Biochemist: The target is a BPTI/Kunitz inhibitor domain-containing protein from Spiruromorpha, and the binder is a nanobody, numbered sequentially along its chain.

Target: MKDRGYRCENNRTEPSVAFYFDNETELCLPFLYEGCGGNENRFSNIETCRINCIPQDYGWCAMKGKAYEDNESSTVICSGPGSDPCPEKYVCRHLAFFGICCPEKTEEMFAKNFYPSCTKGNLVKLDGNGFSIALLGKSCNDKFCPENSECFQQEVFAYCCQ

Starting design: EVQLVESGGGLVQAGDSLRLSCTASGRTSKRYNSAWFRQAPGKEREFVSVIHRLVDYTDYADSVRGRFSISADSAKNTVYLQMNSLKPEDTAVYYCAVSNSINYFGYYNEGAYDHWGQGTQVTVSS

Structure prediction before any mutation:
């Protein structure tokens, strides 16, 4: 859970956008940190948050959907050369090294939220080395959008248009 | 087994347009992402464009944004790359790729794709 803290008395520490691990989405998401107080679930950049909070070999379906399991043994692995073995109503979600079969409806909702589009203005993106992805937050109330942009709330994520 | 066949490559002059096609055949259970990559002589293969199955979302490498357009015709199992305002720097073998899995963060990486075409040569002369 995130803790935005409070405005510092002396104003020497300015509010700034920080990142926290969101247990519901299992992503590192931005929020405005007020400068003082807070908790341990706060990181100055998204990469540090990911290194500290996200297991490399562990993953979930969107919104903690239950991955398909075959005959009480183990999770079906679906990605790899040549085939998609997921049963009907499941889709293969690629994790770090392999895929798991996830409920199709939940993955569709998550995907629509993960790739928003602006009806007016341009989608604010996080610049990574080589490629950009949308700047996604949990809620517009987290005040994570840049000063000259407008925040829009979806079911899972909020995004910014400028 | 899925087979992808690219077509539409050729020799053109700078400023010309060209449309590449990628047709899938064989057993294709699901297509989550369809993408184009290219490889210039002596260089690593690089991402060009992607179109997604579940949402109306496309993305492009910065070097082609605004000039190239990806589209799909599901009835024909075909993905297109419309390449406008071609430059000599666009000279490369163009490959199409498809993924049977959703990859939210890594659709620009070759490792995200399960099936690849043989490639089609595009040459843009000055």

How does it sit?

Structural biologist: The binder's CDR3 runs along the target's strand from Val91 to His94 and sets Tyr104 against the helix bearing Phe110 and Phe114. CDR2 meets that helix and the target's Tyr115, while CDR1 touches Tyr90 and Val91. All structures and binding effects here are computed, and none has been tested experimentally.

Biochemist: Do Ser29 to Asn in CDR1 and Tyr104 to Phe in CDR3 disrupt association?

Structural biologist: Yes, predicted association is disrupted. Phe104 keeps the ring packing but loses the hydrogen bonds to the target's Glu107, suggesting that the hydroxyl matters. Asn29 only grazes the target's Asp84. The start remains the running best.

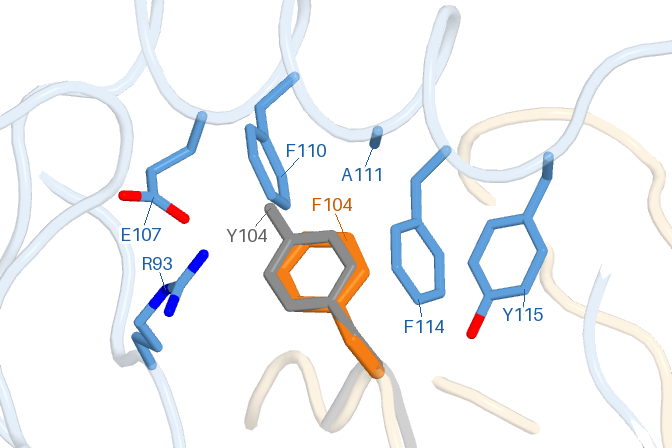
Tyr104 to Phe near the target's Glu107, Phe110 and Phe114, with the old side chain gray, the new one orange and target residues blue. The close-ups each come from a single predicted structure, whose polar contacts are dashed; the text goes by what most predictions agree on, which may be fewer bonds.

Biochemist: Do Tyr104 to Ile and Tyr108 to His, both in CDR3, make the binder stickier?

Structural biologist: No, less sticky in the model. Ile104 retains hydrophobic contacts but gives up the target's Arg93 and the Glu107 hydrogen bonds. His108 still rests on the target's Phe131, so position 104 is the likelier cause.

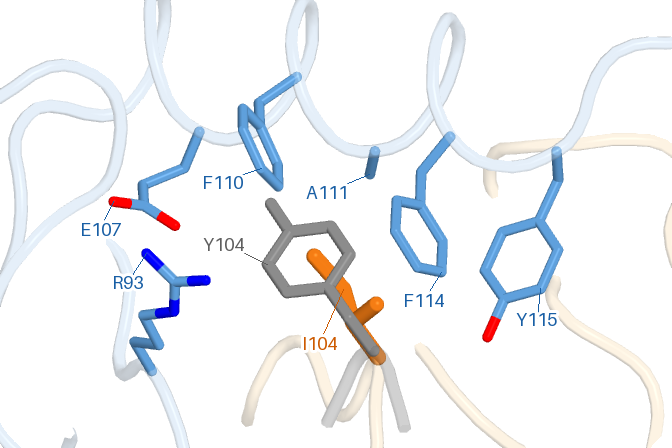
Tyr104 to Ile beside the target's Arg93, Glu107 and Phe110.

Biochemist: If the running best acquires Tyr57 to Phe in CDR2 and Ile102 to Thr in CDR3, which way would binding move?

Structural biologist: Sharply downward, most likely. Phe57 still contacts the target's Tyr115. The smaller Thr102 loses the target's Val91 and the backbone bond to His94, which may loosen the pairing with that strand.

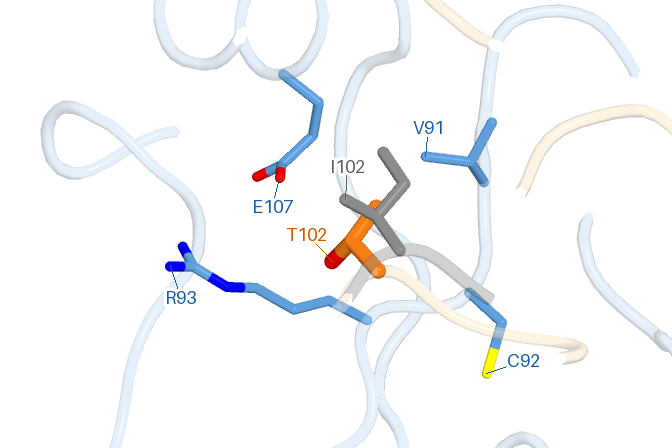
Ile102 to Thr by the target's Val91 and Cys92.

Biochemist: Do Ser101 to Tyr and Ile102 to Leu, neighbors in CDR3, disrupt association?

Structural biologist: Yes, severely, by prediction. Leu102 keeps its backbone bonds but trades the target's Val91 for Glu107. Tyr101 adds contacts with the target's Ser79 and Gly80, while the binder's Asn103 leaves His94. The pair may fit poorly along the strand, though neither can be blamed alone.

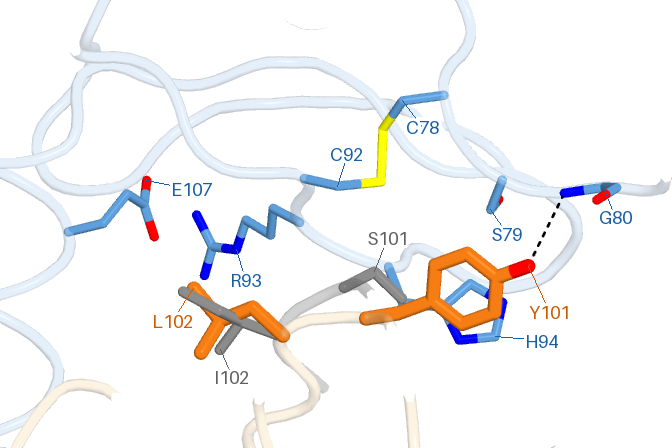
Ile102 to Leu and Ser101 to Tyr near the target's Gly80, Cys92 and His94.

Biochemist: Do Asn103 to Asp and Tyr108 to Gln in CDR3 make it stickier?

Structural biologist: No, the model finds it about equally sticky. Asp103 leaves the target's His94, and Gln108 only brushes Gly130 and Phe131, so the old packing seems dispensable. The running best is unchanged.

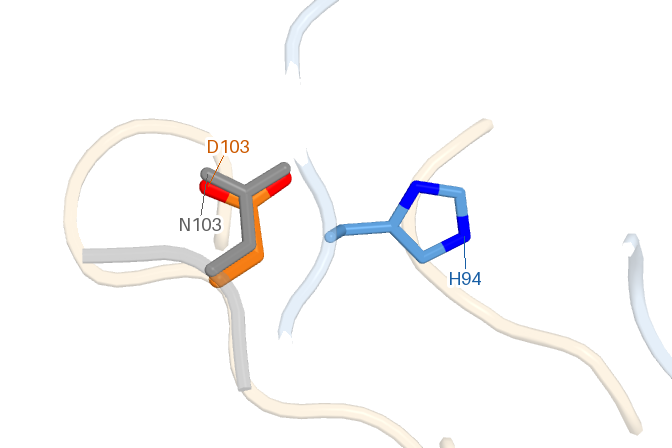
Asn103 to Asp beside the target's His94.

Biochemist: With Tyr57 to Ser in CDR2 and Asn100 to His in CDR3, where would binding go?

Structural biologist: Upward, most likely, and this variant becomes the running best. Ser57 still touches the target's Tyr115, so a ring seems unnecessary there. His100, like the asparagine, skims the target's Cys92, and the binder's Leu54 picks up Glu107. These small changes don't clearly explain the gain.

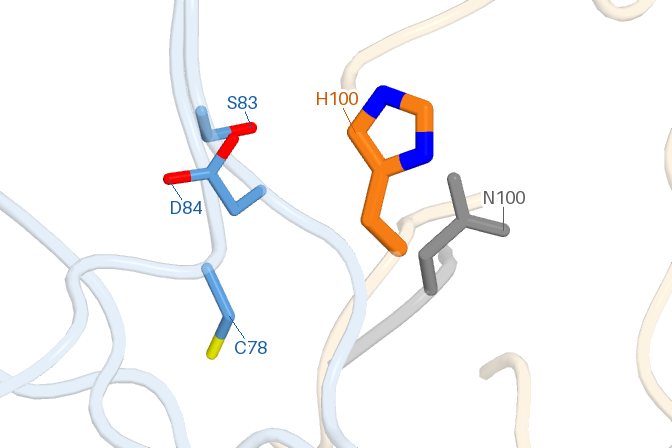
Asn100 to His near the target's Cys78, Ser83 and Asp84.

Biochemist: Do Asn103 to His and Tyr108 to Leu in CDR3 disrupt association?

Structural biologist: No, association is predicted to improve, and both are carried forward. His103 keeps the contact with the target's His94. Leu108 lies against the target's Phe131 and Ser132, and the hydrogen bond to the Ser132 backbone passes from the binder's Tyr108 to its Tyr107. The binder's His52 also gains a bond to Tyr115. A compact hydrophobic residue may suit this edge, but the substitutions aren't separated.

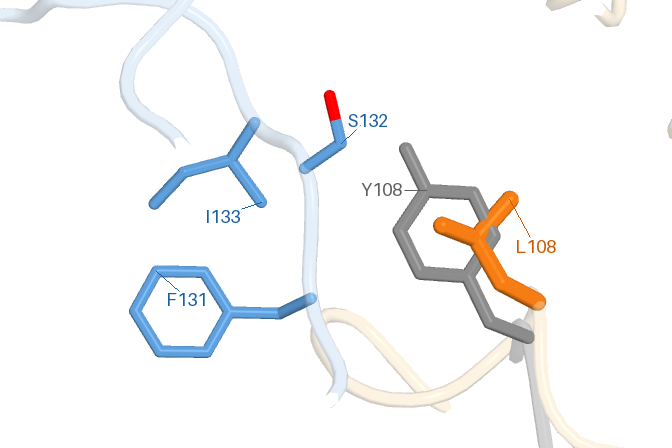
Tyr108 to Leu against the target's Phe131, Ser132 and Ile133.

Biochemist: Do Ser101 to Tyr and His103 to Lys in CDR3 make it stickier?

Structural biologist: No, it is expected to be less sticky. Tyr101 adds the target's His94 to its Cys92 contact, but the charged Lys103 lets go of His94. Both variants with Tyr101 fare poorly, hinting that a bulky ring is unwelcome there.

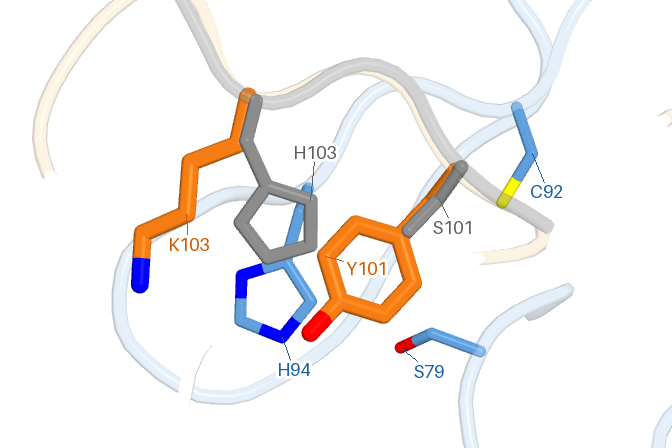
Ser101 to Tyr and His103 to Lys near the target's Ser79, Cys92 and His94.

Biochemist: Suppose the running best acquires Asn33 to Asp in CDR1 and His103 to Asn in CDR3. Which way does binding move?

Structural biologist: Upward, most likely, giving a new running best. The restored Asn103 still meets the target's His94. Position 33 has no stable contact before or after, yet the nearby binder residue Lys30 gains the target's Cys86 backbone, Tyr90 and Val91. Asp33 might act indirectly by shaping CDR1.

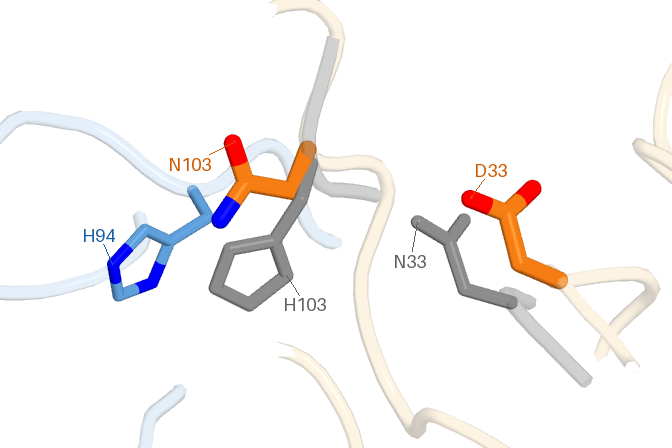
His103 to Asn and Asn33 to Asp, with the target's His94.

Biochemist: Do His52 to Leu in CDR2 and Ile102 to Thr in CDR3 disrupt association?

Structural biologist: Yes, the predicted disruption is severe. His52 lay against the target's Tyr115 and Ile102 along its strand, but this variant has no reliable pose, so new contacts can't be read. Thr102 is now common to two large setbacks, which makes it suspect.

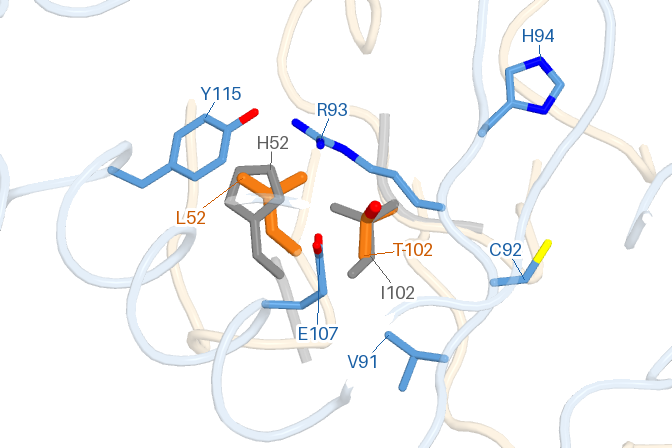
Ile102 to Thr and His52 to Leu, with the target's Val91, His94 and Tyr115.

Biochemist: Do Ser101 to Gly and His115 to Glu in the binder's CDR3 make it stickier?

Structural biologist: No, computed stickiness is about equal, so neither is kept. Gly101 exchanges packing against the target's Cys92 for a backbone bond to His94, suggesting that it needs little side chain. The binder's His115 only grazed the target's Gly82, and Glu115 finds no lasting partner.

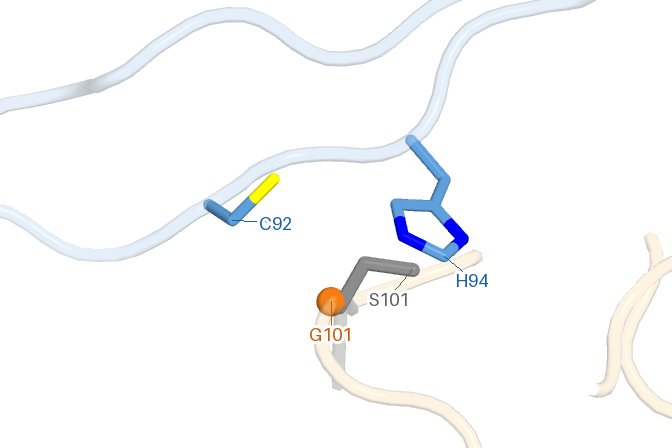
Ser101 to Gly beside the target's Cys92 and His94.

Biochemist: Where would His52 to Tyr in CDR2 and Tyr104 to Leu in CDR3 send binding?

Structural biologist: Far downward, most likely. Tyr52 preserves the contact with the target's Tyr115. Leu104 loses the target's Ala111 and cannot hydrogen-bond to Glu107 with its side chain, and CDR1 sheds contacts too. Hydrophobicity alone seems insufficient in this pocket.

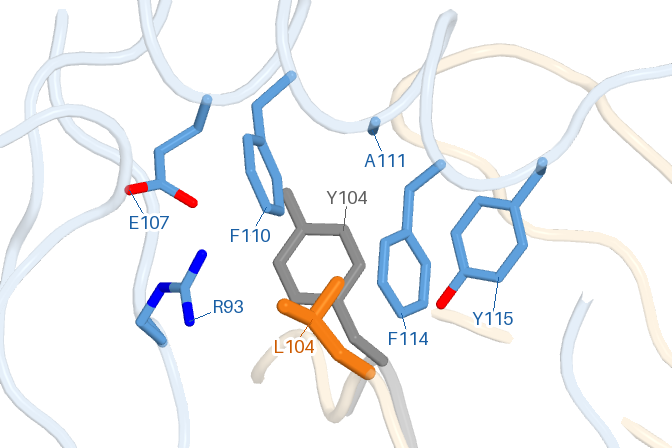
Tyr104 to Leu among the target's Glu107, Phe110, Ala111 and Phe114.

Biochemist: Do Leu54 to Arg and Asp59 to Met, both in CDR2, disrupt association?

Structural biologist: Yes, heavily, in the prediction. Leu54 lay against the target's Glu107 and Glu108, whereas Arg54 forms salt bridges with Glu104 and Glu108. The neutral Met59, however, forfeits a salt bridge to the target's Lys125, and CDR1 loses contacts along the strand. Those losses may outweigh the new charge pairing.

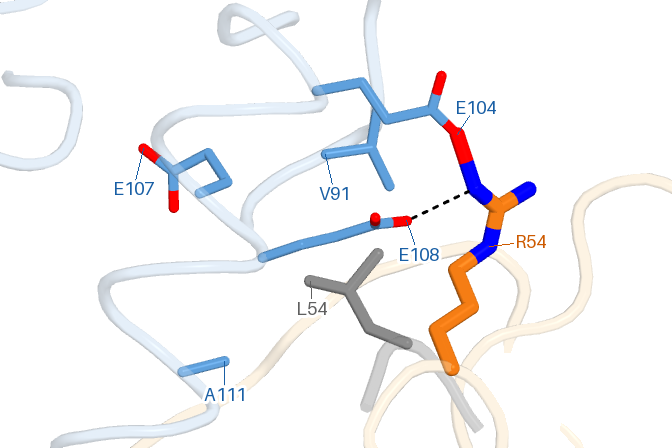
Leu54 to Arg near the target's Glu104, Glu107 and Glu108.

Biochemist: Do Leu54 to Phe in CDR2 and Tyr104 to Ser in CDR3 make it stickier?

Structural biologist: No, far less sticky as modeled. Phe54 spreads farther over the target's helix and reaches Val91, but tiny Ser104 abandons the pocket, making only a backbone bond to the target's Tyr115. Extra surface contact apparently can't make up for that.

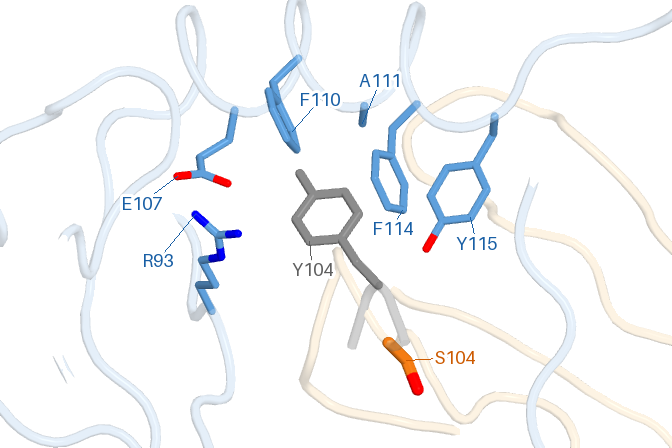
Tyr104 to Ser by the target's Phe110, Phe114 and Tyr115.

Biochemist: If it acquires Arg31 to Asp in CDR1 and Tyr104 to Ile in CDR3, which way would binding move?

Structural biologist: Steeply downward, most likely. Asp31 loses arginine's salt bridges to the target's Glu104 and Glu108, whose charge it now shares. Ile104 keeps Phe110 and Phe114 but misses Arg93 and Glu107, and the pose shifts. The fall exceeds that of the earlier Ile104 variant, so the charge reversal may contribute, though the backgrounds differ.

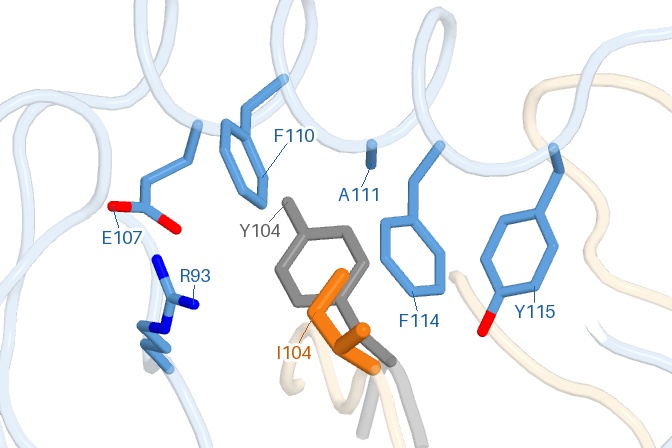
Tyr104 to Ile among the target's Arg93, Glu107, Phe110 and Phe114.

Biochemist: Do Val55 to Tyr in CDR2 and Asp114 to Met in the binder's CDR3 disrupt association?

Structural biologist: Yes, a large disruption is predicted. Tyr55 keeps the target's Ala111 and Lys112 but swaps Glu108 for Tyr115, while Met114 packs against the target's Pro81, which aspartate only brushed. The binder shifts and its Lys30 loses its contacts, perhaps because the new bulk doesn't fit the old pose.

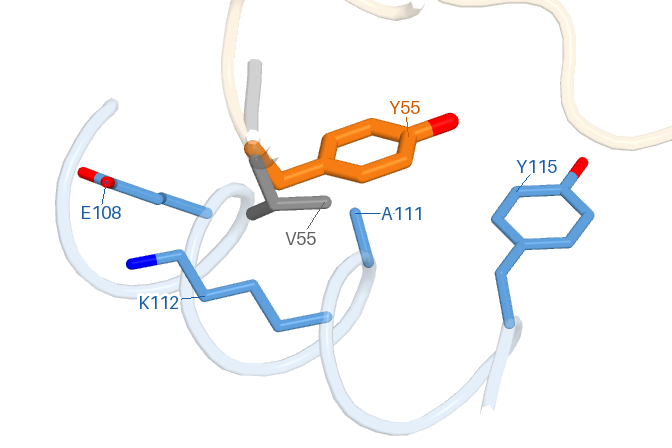
Val55 to Tyr along the target's Glu108, Ala111, Lys112 and Tyr115.

Biochemist: Do Lys30 to Tyr in CDR1 and Ile102 to Glu in CDR3 make it stickier?

Structural biologist: No, it is predicted to be about as sticky, and the running best stands. Tyr30 drops lysine's contacts with the target's Cys86, Tyr90 and Val91. Glu102 also leaves Val91, but keeps the backbone bonds to Cys92 and His94 and gains a hydrogen bond to Tyr115. That may compensate, so losing Val91 alone is unlikely to explain the Thr102 and Leu102 results.

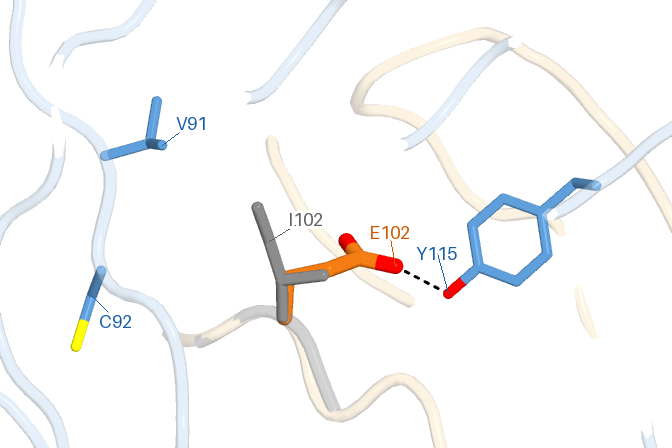
Ile102 to Glu near the target's Val91, Cys92 and Tyr115.

Biochemist: With Ser101 to Leu and Tyr104 to Lys in CDR3, where would binding go?

Structural biologist: Far downward, most likely. The pose shifts, with Leu101 taking on the Val91 contact and the backbone pairing with the target's Cys92 and His94. Lys104 reaches the target's Leu27, Phe110 and Phe114 but makes no bond to Glu107. A flexible, charged chain seems a poor stand-in for the ring.

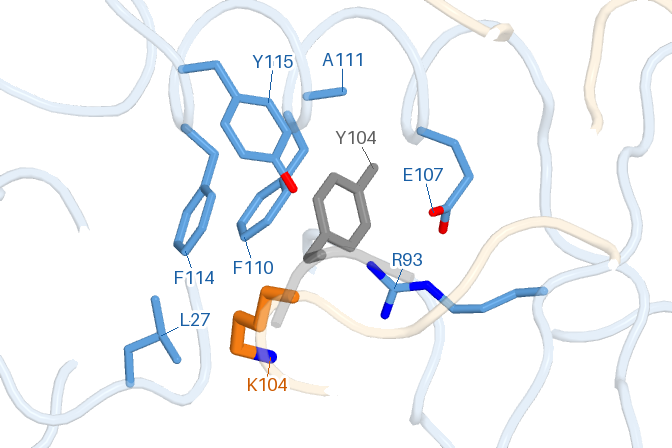
Tyr104 to Lys among the target's Leu27, Glu107, Phe110 and Phe114.

Biochemist: Which design is best overall?

Structural biologist: The one carrying Asn33 to Asp, Tyr57 to Ser, Asn100 to His and Tyr108 to Leu, with Asn103 restored. Its predicted binding is far better than the start's, and the modeled interface is confident.

Final design: EVQLVESGGGLVQAGDSLRLSCTASGRTSKRYDSAWFRQAPGKEREFVSVIHRLVDSTDYADSVRGRFSISADSAKNTVYLQMNSLKPEDTAVYYCAVSHSINYFGYLNEGAYDHWGQGTQVTVSS

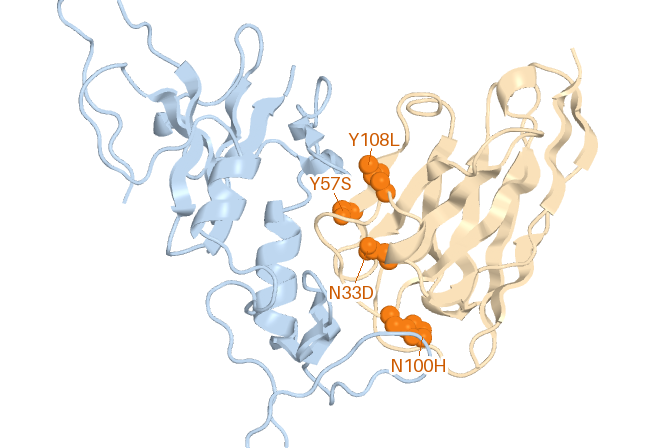
The final complex, with the target pale blue, the binder pale orange and side chains that differ from the start as orange spheres.

Biochemist: So what does this target want from a binder?

Structural biologist: The predictions favor tyrosine at binder position 104, its ring against the target's Arg93, Phe110, Ala111, Phe114 and Tyr115 and its hydroxyl available to Glu107. Every variant replacing it falls behind. They also favor backbone pairing from position 102 to the target's Cys92 and His94, with isoleucine there or possibly glutamate, and a small residue at 101.

Around that core, the favored binder sets hydrophobic Phe105 against the target's Phe114, Phe131 and Ile133, Leu108 against Ser132, and modestly sized Leu54 and Val55 against the helix. Its Arg31 pairs with the target's Glu104 and Glu108, and its Asp59 with Lys125.

The predictions argue against threonine or leucine at 102, bulk at 55 or 101, and giving up those charge pairs. Since substitutions come in pairs, these preferences remain inferences, and additional contacts alone are no assurance of better predicted binding.